The binder covers a face of β-strands and the loops around it on a bacterial DUF6984 domain-containing protein. This surface combines exposed hydrophobic side chains, among them a tryptophan, an isoleucine and phenylalanines, with several acidic ones. All structures and outcomes described here are computed predictions, and none has been measured.

Target sequence: MELNRKPTNQEVKLITLLLDKSGLSFPDDWYKKLLVCQINDGEMRSLHLFPEGKIIENRSFGEQISEYQFKDSDGVDVIVSLNIDDNGELFELDIWKTNFEKLIQLPD

The starting binder is a nanobody (VHH): QLQLVESGGGLVQAGGSMRLSCAASGSIGRQLMGWHRQAPGKQRELVAAIYGENIYYDDSVKGRFTISRDNTKNTVYLQMNSLKVEDTAVYYCARIIGVTAKSSYWGQGTQVTVSS

Co-folded model of the target and the binder:
Amino acid sequence: MELNRKPTNQEVKLITLLLDKSGLSFPDDWYKKLLVCQINDGEMRSLHLFPEGKIIENRSFGEQISEYQFKDSDGVDVIVSLNIDDNGELFELDIWKTNFEKLIQLPD
Amino acid sequence: QLQLVESGGGLVQAGGSMRLSCAASGSIGRQLMGWHRQAPGKQRELVAAIYGENIYYDDSVKGRFTISRDNTKNTVYLQMNSLKVEDTAVYYCARIIGVTAKSSYWGQGTQVTVSS
Repeated sequence: MELNRKPTNQEVKLITLLLDKSGLSFPDDWYKKLLVCQINDGEMRSLHLFPEGKIIENRSFGEQISEYQFKDSDGVDVIVSLNIDDNGELFELDIWKTNFEKLIQLPD
Repeated sequence: QLQLVESGGGLVQAGGSMRLSCAASGSIGRQLMGWHRQAPGKQRELVAAIYGENIYYDDSVKGRFTISRDNTKNTVYLQMNSLKVEDTAVYYCARIIGVTAKSSYWGQGTQVTVSS
């Protein structure tokens, strides 16, 4: 069961890294009212992102603004992308383990 | 909403080749795109996926199929060579959000039939 929740510290750290890589400016407090919902993606831990606590279901993908690659604990490459919607708001954190297996560990 | 339209399917003899196309109604950028197939009486299975330069192939098609994308045309391709009768299926293009079908955008599918 997936519930709308506050992001974990690990999730905030990862999104912060991706925001920094994007070169775009976001408010310093972007995370304070952010809600997340884990996508049922075979436990790769992708997230729908809901800035300012606003749960809006009919948002459209705009663009990917950054990506980051790391190796999971089993040595398999994992690609993370940060996407905004067509209004420029945080939309999703997409996590793809490249063998389509369960993600073991988010990076520190 | 993103719409995906598959094309290029049809009838082909074993050993032949075929190229499938998936046209997207909007920008797909570097996003994870994939091809799935469903043979009669079987579950839909992932065939190939692409994210930027990163590519996955199911073992059953490795070396015979090639996935590629053309971002200027918002189109993903599946080049299928050395086709076998067991490749007969409906092929679906998807924008994959996670690995589950519930979270993905799907096209309508295109039939590929490989005759002996």

Residues are numbered sequentially along each chain, without an antibody numbering scheme. In the binder's CDR1, Arg30 forms a salt bridge with target Glu67, and Leu32 rests on target Trp96. In CDR2, Tyr51 and Asn54 cover target Ile79 and Trp96. Binder Leu46, Ala49 and Tyr56 gather around target Phe100, while CDR3 reaches target Asn40 and Asp41. Each step makes one or more swaps in the baseline, the best binder design so far.

## Step 1: Positions 30, 54 and 98

The swaps are Arg30 to Asn, Asn54 to Ser and Gly98 to Asp. Arg30 pairs with target Glu67, Asn54 lies against target Ile79 and Trp96, and Gly98 grazes target Asp41 and Asp94.

The variant scores below the baseline and is dropped. It cannot be placed reliably on the target, so its contacts are unknown. Removing a salt bridge while adding an acid near target aspartates may be a poor charge match, though no swap is tested alone.

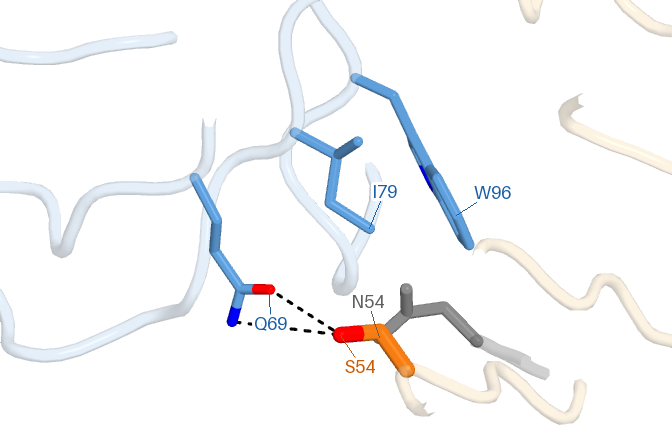
Asn54 to Ser, with the old side chain in gray, the new one in orange, and target Gln69, Ile79 and Trp96 in blue. Only one of the repeated predictions is pictured each time, with dashes for its possible hydrogen bonds; the text counts only contacts that most of the models share.

## Step 2: Positions 49 and 97

This step changes Ala49 to Gly and Ile97 to Leu. Ala49 sits against target Phe100, and Ile97 lightly brushes target Ile39, Glu92 and Asp94.

The pair is inferior by the score, so the baseline stays. No dependable pose emerges. Glycine removes the methyl group that meets the phenylalanine and may loosen the strand, while leucine moves a branch point in CDR3. Either could be responsible.

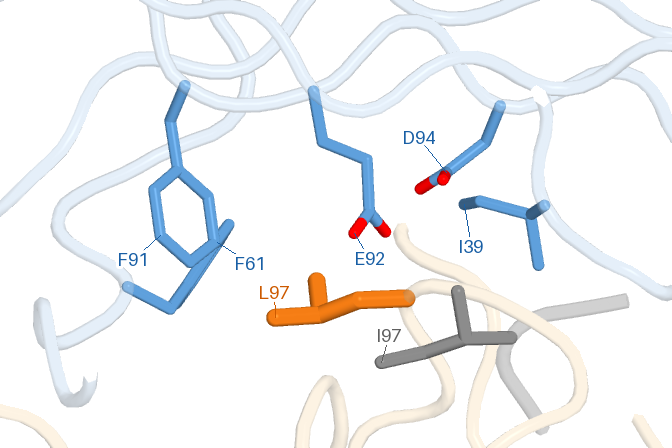
Ile97 to Leu, with target Ile39, Phe61, Phe91, Glu92 and Asp94.

## Step 3: Positions 54, 99 and 103

Asn54 to Tyr comes with Val99 to Gly and Ser103 to Phe. Asn54 contacts target Ile79 and Trp96, Val99 leans on target Asp41 and Phe100, and Ser103 just reaches target Ile39.

The design scores above the baseline, and all three swaps carry forward. Tyr54 keeps the old contacts, extends to target Asp77 and Thr98, and hydrogen-bonds to target Gln69. Binder Gln31 gains a hydrogen bond to target Gln64. Gly99 makes only glancing contact, and Phe103 has no lasting partner. Fuller cover of the patch around target Trp96 may help, but the credit cannot be assigned to one swap.

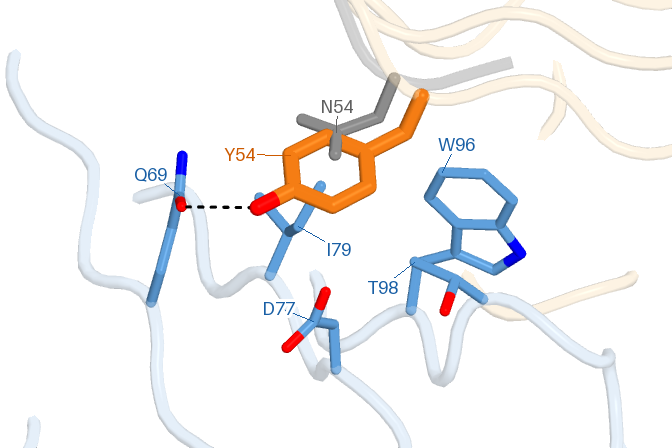
Asn54 to Tyr, with target Gln69, Asp77, Ile79, Trp96 and Thr98.

## Step 4: Positions 54 and 98

Here the swaps are Tyr54 to Gln and Gly98 to His. Tyr54 spans the patch just described, and the backbone of Gly98 now hydrogen-bonds to target Asp94.

The result scores far below the baseline and is discarded. Its placement on the target is uncertain. A histidine may not fit where the backbone approaches the target so closely, although the change at position 54 could also contribute.

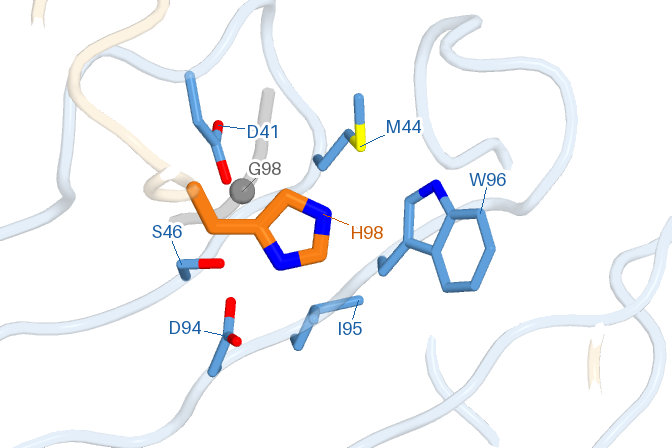
Gly98 to His, with target Asp41, Met44, Ser46, Asp94, Ile95 and Trp96.

## Step 5: Positions 31 and 96

Gln31 to Glu is paired with Ile96 to Tyr. Gln31 rests on target Phe61 and hydrogen-bonds to target Gln64, while Ile96 skims target Asp94 and Phe100.

By the score this variant is far inferior, and the baseline holds. With no trustworthy pose, the cause is a guess. Glutamate brings negative charge toward an already acidic surface, and tyrosine may be too bulky for the base of CDR3.

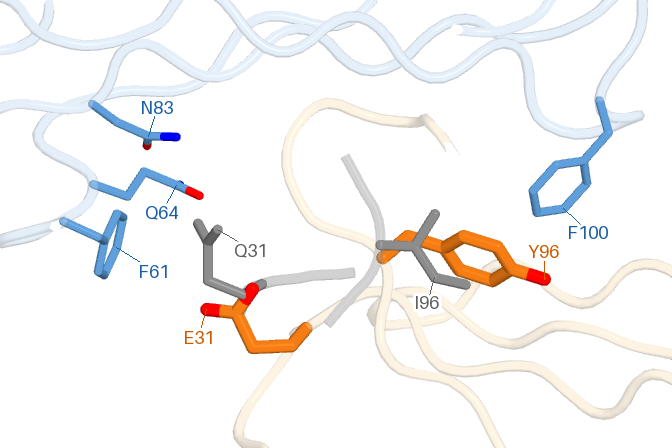
Gln31 to Glu and Ile96 to Tyr, with target Phe61, Gln64, Asn83 and Phe100.

## Step 6: Threonine at position 54

The only swap is Tyr54 to Thr. The tyrosine hydrogen-bonds to target Gln69 and also lies against target Asp77, Ile79, Trp96 and Thr98.

The two designs score about the same, and the baseline keeps Tyr54. Threonine retains contact with target Ile79, Trp96 and Thr98 but gives up Gln69 and Asp77. Those outer contacts therefore appear dispensable, and a short, branched side chain seems to cover enough of the patch.

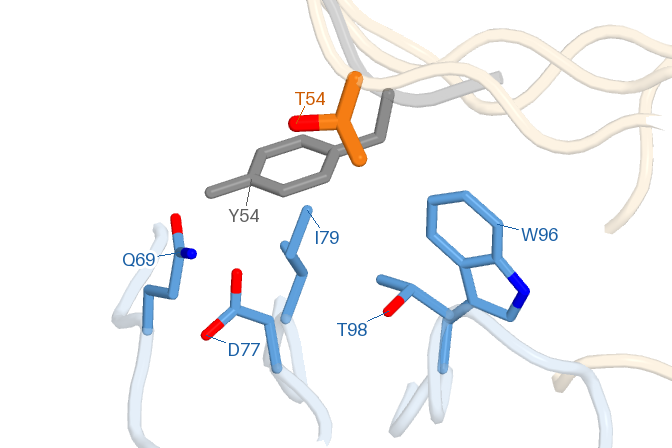
Tyr54 to Thr, with target Gln69, Asp77, Ile79, Trp96 and Thr98.

## Step 7: Proline at position 54

Tyr54 to Pro replaces the same ring, which covers target Ile79, Trp96 and their neighbours.

This design scores far below the baseline and is set aside. No reliable complex is predicted. Since threonine does without the ring, the likely problem is the backbone: proline lacks an amide hydrogen and restricts the chain's angles, which could distort CDR2.

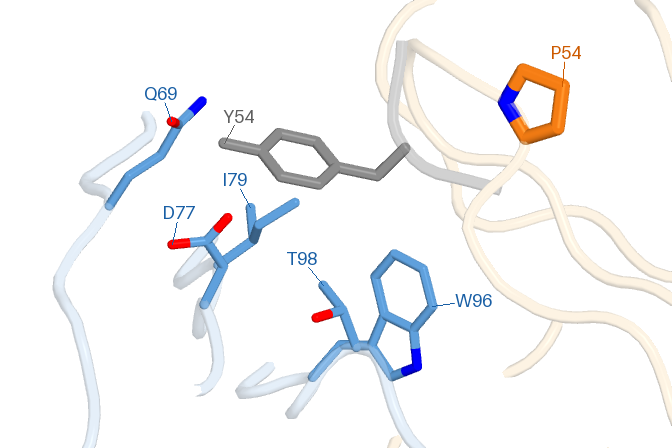
Tyr54 to Pro, laid onto the earlier design's pose, with target Gln69, Asp77, Ile79, Trp96 and Thr98.

## Step 8: Positions 51 and 102

The swaps are Tyr51 to Gln and Lys102 to Tyr. Tyr51 hydrogen-bonds to target Gln64, Glu67 and Ser81 and presses on target Glu67, Ile79 and Trp96. Lys102 has no consistent contact.

The pair is superior by the score and enters the baseline. Gln51 keeps the contacts with target Ile79 and Trp96 and the bond to Ser81, but loses target Gln64 and Glu67. Tyr102 has no steady partner in this model. The contacts do not explain the gain, though they show that a design with fewer hydrogen bonds at one position can still be favored.

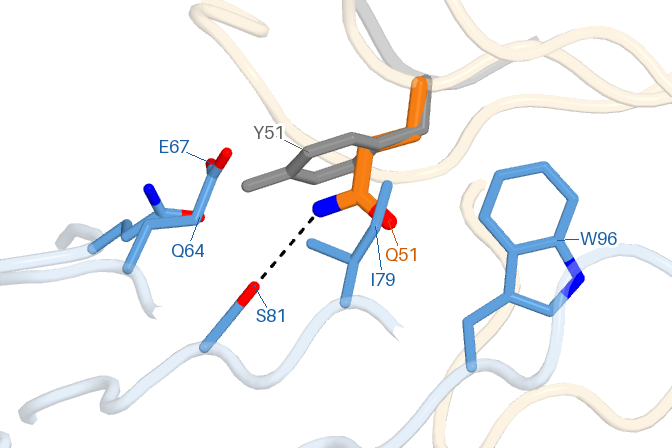
Tyr51 to Gln, with target Gln64, Glu67, Ile79, Ser81 and Trp96.

## Step 9: Positions 32, 51 and 54

This step combines Leu32 to Phe, Gln51 to Leu and Tyr54 to Met. All three old residues touch target Trp96. Gln51 also bonds to target Ser81, and Tyr54 to target Gln69.

The combination scores far below the baseline, which is unchanged. Its pose is unresolved. Leucine cannot make the side-chain hydrogen bond to the serine, and reshaping three neighbours of one tryptophan may spoil their fit, however hydrophobic the replacements are.

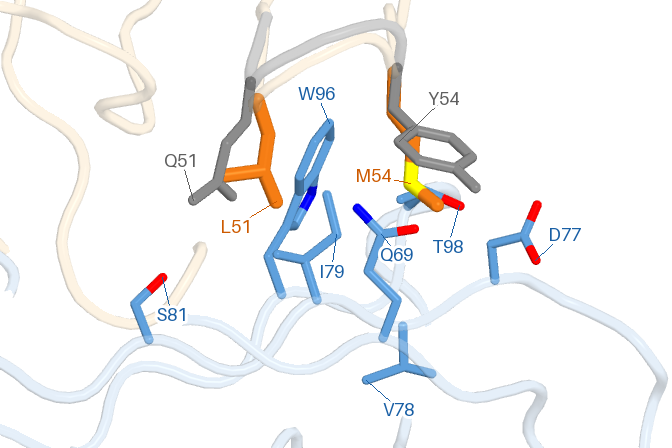
Tyr54 to Met and Gln51 to Leu, laid onto the earlier design's pose, with target residues including Gln69, Ile79, Ser81 and Trp96.

## Step 10: Position 55

Ile55 to Val shortens a CDR2 side chain that only grazes target Trp96.

The score is essentially unchanged, and Ile55 stays. Valine makes no persistent contact, which suggests that the original light touch contributes little.

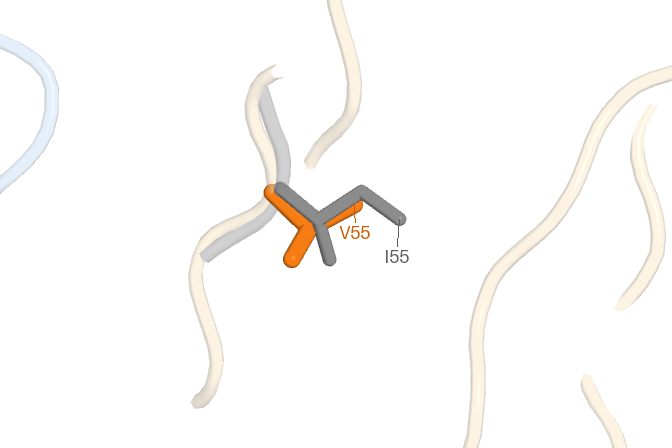
Ile55 to Val, with no target residue close enough to be drawn.

## Step 11: Positions 30, 54 and 100

Arg30 to Ser comes with Tyr54 to Ile and Thr100 to Pro. Arg30 holds the salt bridge to target Glu67, Tyr54 covers the patch around target Ile79, and Thr100 sits against target Asp41.

The variant is inferior by the score and is not kept. Ser30 only brushes target Gln64 and Glu67, Ile54 touches target Ile79, Trp96 and Thr98, and Pro100 meets target Phe100. Binder Gln1 gains a hydrogen bond to target Ser60, and binder Ile97 and Tyr102 settle on target Ile39. Because Ile54 has the same partners as the tolerated threonine, the lost salt bridge or the proline seems the likelier cost.

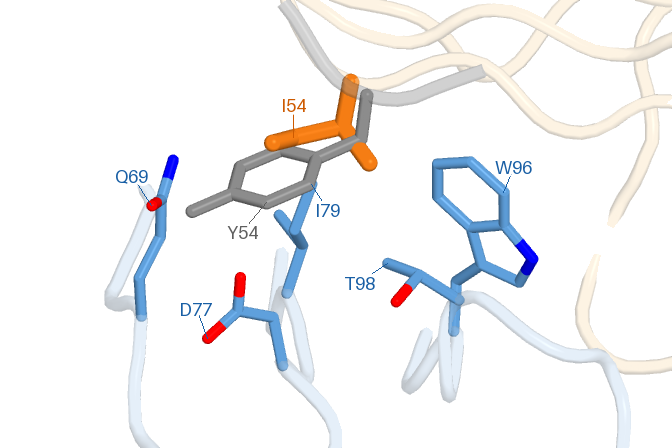
Tyr54 to Ile, with target Gln69, Asp77, Ile79, Trp96 and Thr98.

## Step 12: Positions 31 and 99

The swaps are Gln31 to Ile and Gly99 to Asp. Gln31 lies on target Phe61, and Gly99 makes faint contacts that include target Asp41, Met44 and Phe100.

This design scores above the baseline and replaces it. Ile31 stays on target Phe61, Asp99 rests against target Asp41, and binder Ile97 gains contact with target Ile39. Binder Gly98 loses its backbone bond to target Asp94, and binder Thr100 leaves target Asp41. Isoleucine plausibly suits an aromatic ring better than an amide does. Two adjacent aspartates offer no obvious benefit, so any help from Asp99 may come through a repositioned CDR3.

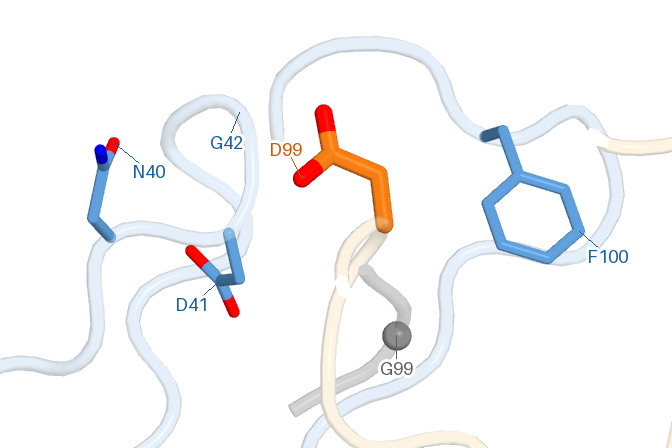
Gly99 to Asp, with the old binder laid onto the new pose beside target Asn40, Asp41, Gly42 and Phe100.

## Step 13: Positions 49, 51 and 105

This step makes Ala49 to Val, Gln51 to Met and Tyr105 to Glu. Ala49 touches target Phe100, Gln51 contacts target Ile79, Ser81 and Trp96, and Tyr105 skims target Phe61 and Phe91.

The trio scores below the baseline and is dropped. Val49 adds contact with target Trp96, Met51 keeps the hydrophobic contacts without the bond to target Ser81, and Glu105 just reaches target Phe61. Elsewhere, binder Ile31, Tyr54 and Asp99 gain interactions with target Gln64, Asp77 and Gly42 respectively, while binder Tyr56 loses target Asn99. The missing serine bond or the added acid may outweigh these gains.

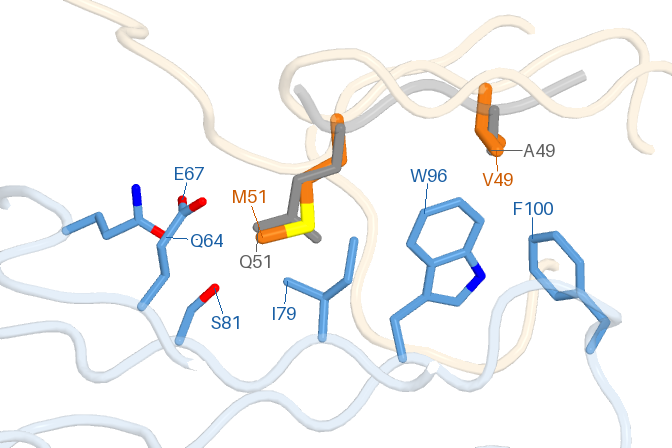
Gln51 to Met and Ala49 to Val, with target residues including Ile79, Ser81, Trp96 and Phe100.

## Step 14: Position 101

Ala101 to Ser adds a hydroxyl to a CDR3 residue with no stable target contact.

The swap proves superior by the score and is carried forward. Ser101 has no stable contact either, so the contacts leave the gain unexplained. An effect on the loop's shape or solvation is possible.

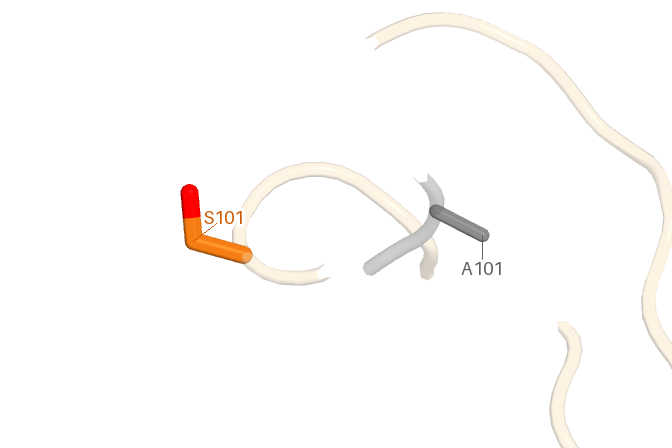
Ala101 to Ser, with the old binder laid onto the new pose and no target residue near enough to be drawn.

## Step 15: Positions 51 and 104

Gln51 to Tyr is paired with Ser104 to Asp. Gln51 lies on target Ile79 and Trp96 and bonds to target Ser81, while Ser104 has no regular partner.

The variant is far inferior by the score, so the baseline stands. Tyr51 keeps the hydrophobic contacts and bonds to target Gln64 and Glu67 in place of Ser81. Binder Arg30 loses its salt bridge with target Glu67 and shifts to target Gln64. Asp104 lands near target Glu92, and binder Ile97 loses target Asp94. Repulsion between the acids is a plausible cause, as is competition between tyrosine and arginine for the same glutamate.

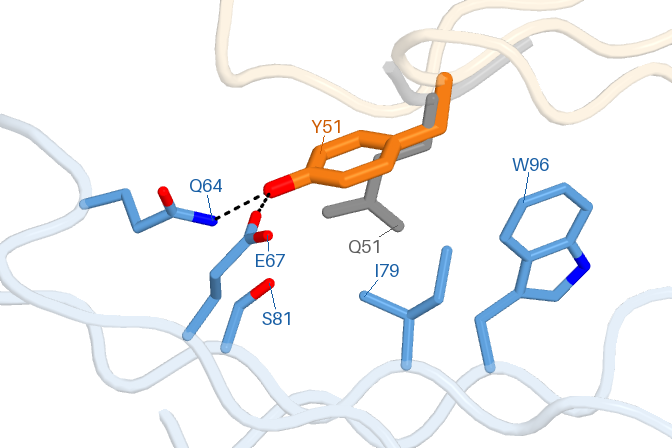
Gln51 to Tyr, with target Gln64, Glu67, Ile79, Ser81 and Trp96.

## Step 16: Positions 31, 51 and 54

The swaps are Ile31 to Leu, Gln51 to Phe and Tyr54 to Asn. Ile31 rests on target Phe61. Gln51 and Tyr54 share target Ile79 and Trp96 and bond to target Ser81 and Gln69 respectively.

The design scores far below the baseline and is not kept. It yields no credible pose. Phenylalanine adds bulk with no polar group for the serine, and asparagine may cover less of the patch, but these effects cannot be separated from the change at position 31.

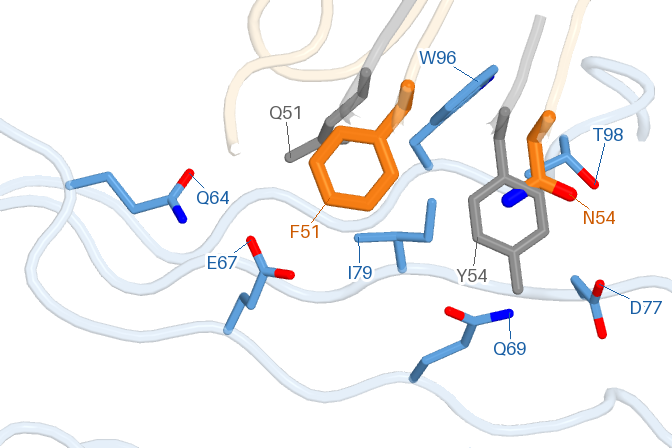
Tyr54 to Asn and Gln51 to Phe, with target residues including Glu67, Gln69, Ile79 and Trp96.

## The best design

The baseline from step 14 is the best overall. It scores far above the start, and its interface is predicted with confidence. It carries Gln31 to Ile, Tyr51 to Gln, Asn54 to Tyr, Val99 to Asp, Ala101 to Ser, Lys102 to Tyr and Ser103 to Phe.

Final sequence: QLQLVESGGGLVQAGGSMRLSCAASGSIGRILMGWHRQAPGKQRELVAAIQGEYIYYDDSVKGRFTISRDNTKNTVYLQMNSLKVEDTAVYYCARIIGDTSYFSYWGQGTQVTVSS

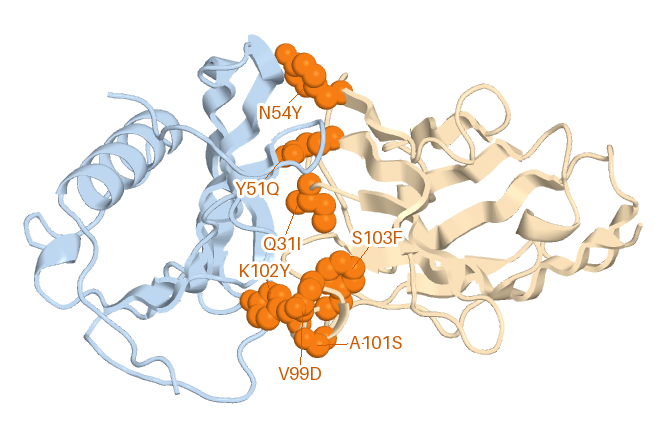
The whole final complex, with the target in pale blue, the binder in pale orange and the side chains that differ from the start as orange spheres.

## What this target wants

The predictions favor close cover of target Ile79 and Trp96, with binder Leu32 on the tryptophan and positions 51 and 54 on both. At binder position 51 they favor glutamine, which also hydrogen-bonds to target Ser81, although it is never tested alone. At position 54, tyrosine and threonine serve about equally.

Around this centre, the favored binder offers a positive Arg30 to target Glu67 and a hydrophobic Ile31 to target Phe61. It surrounds target Phe100 with Leu46, a small Ala49, Tyr56 and Ile96.

CDR3 holds the rest of the final modelled interface. Binder Arg95 forms a salt bridge with target Glu92, Ile97 lies on target Ile39, Glu92 and Asp94, and Asp99 hydrogen-bonds to target Asn40. Binder Tyr102 bonds to target His48 and Glu92, and Tyr105 engages target Phe61. Serine is favored over alanine at binder position 101 despite making no steady contact.

The clearest thing to avoid is proline at binder position 54. On the weaker evidence of combined swaps, the predictions also disfavor removing Arg30, replacing Gly98, putting hydrophobic or aromatic residues at position 51, and adding acids at binder positions 31, 104 or 105. The retained Asp99 suggests that the cost of an acid depends on where it sits.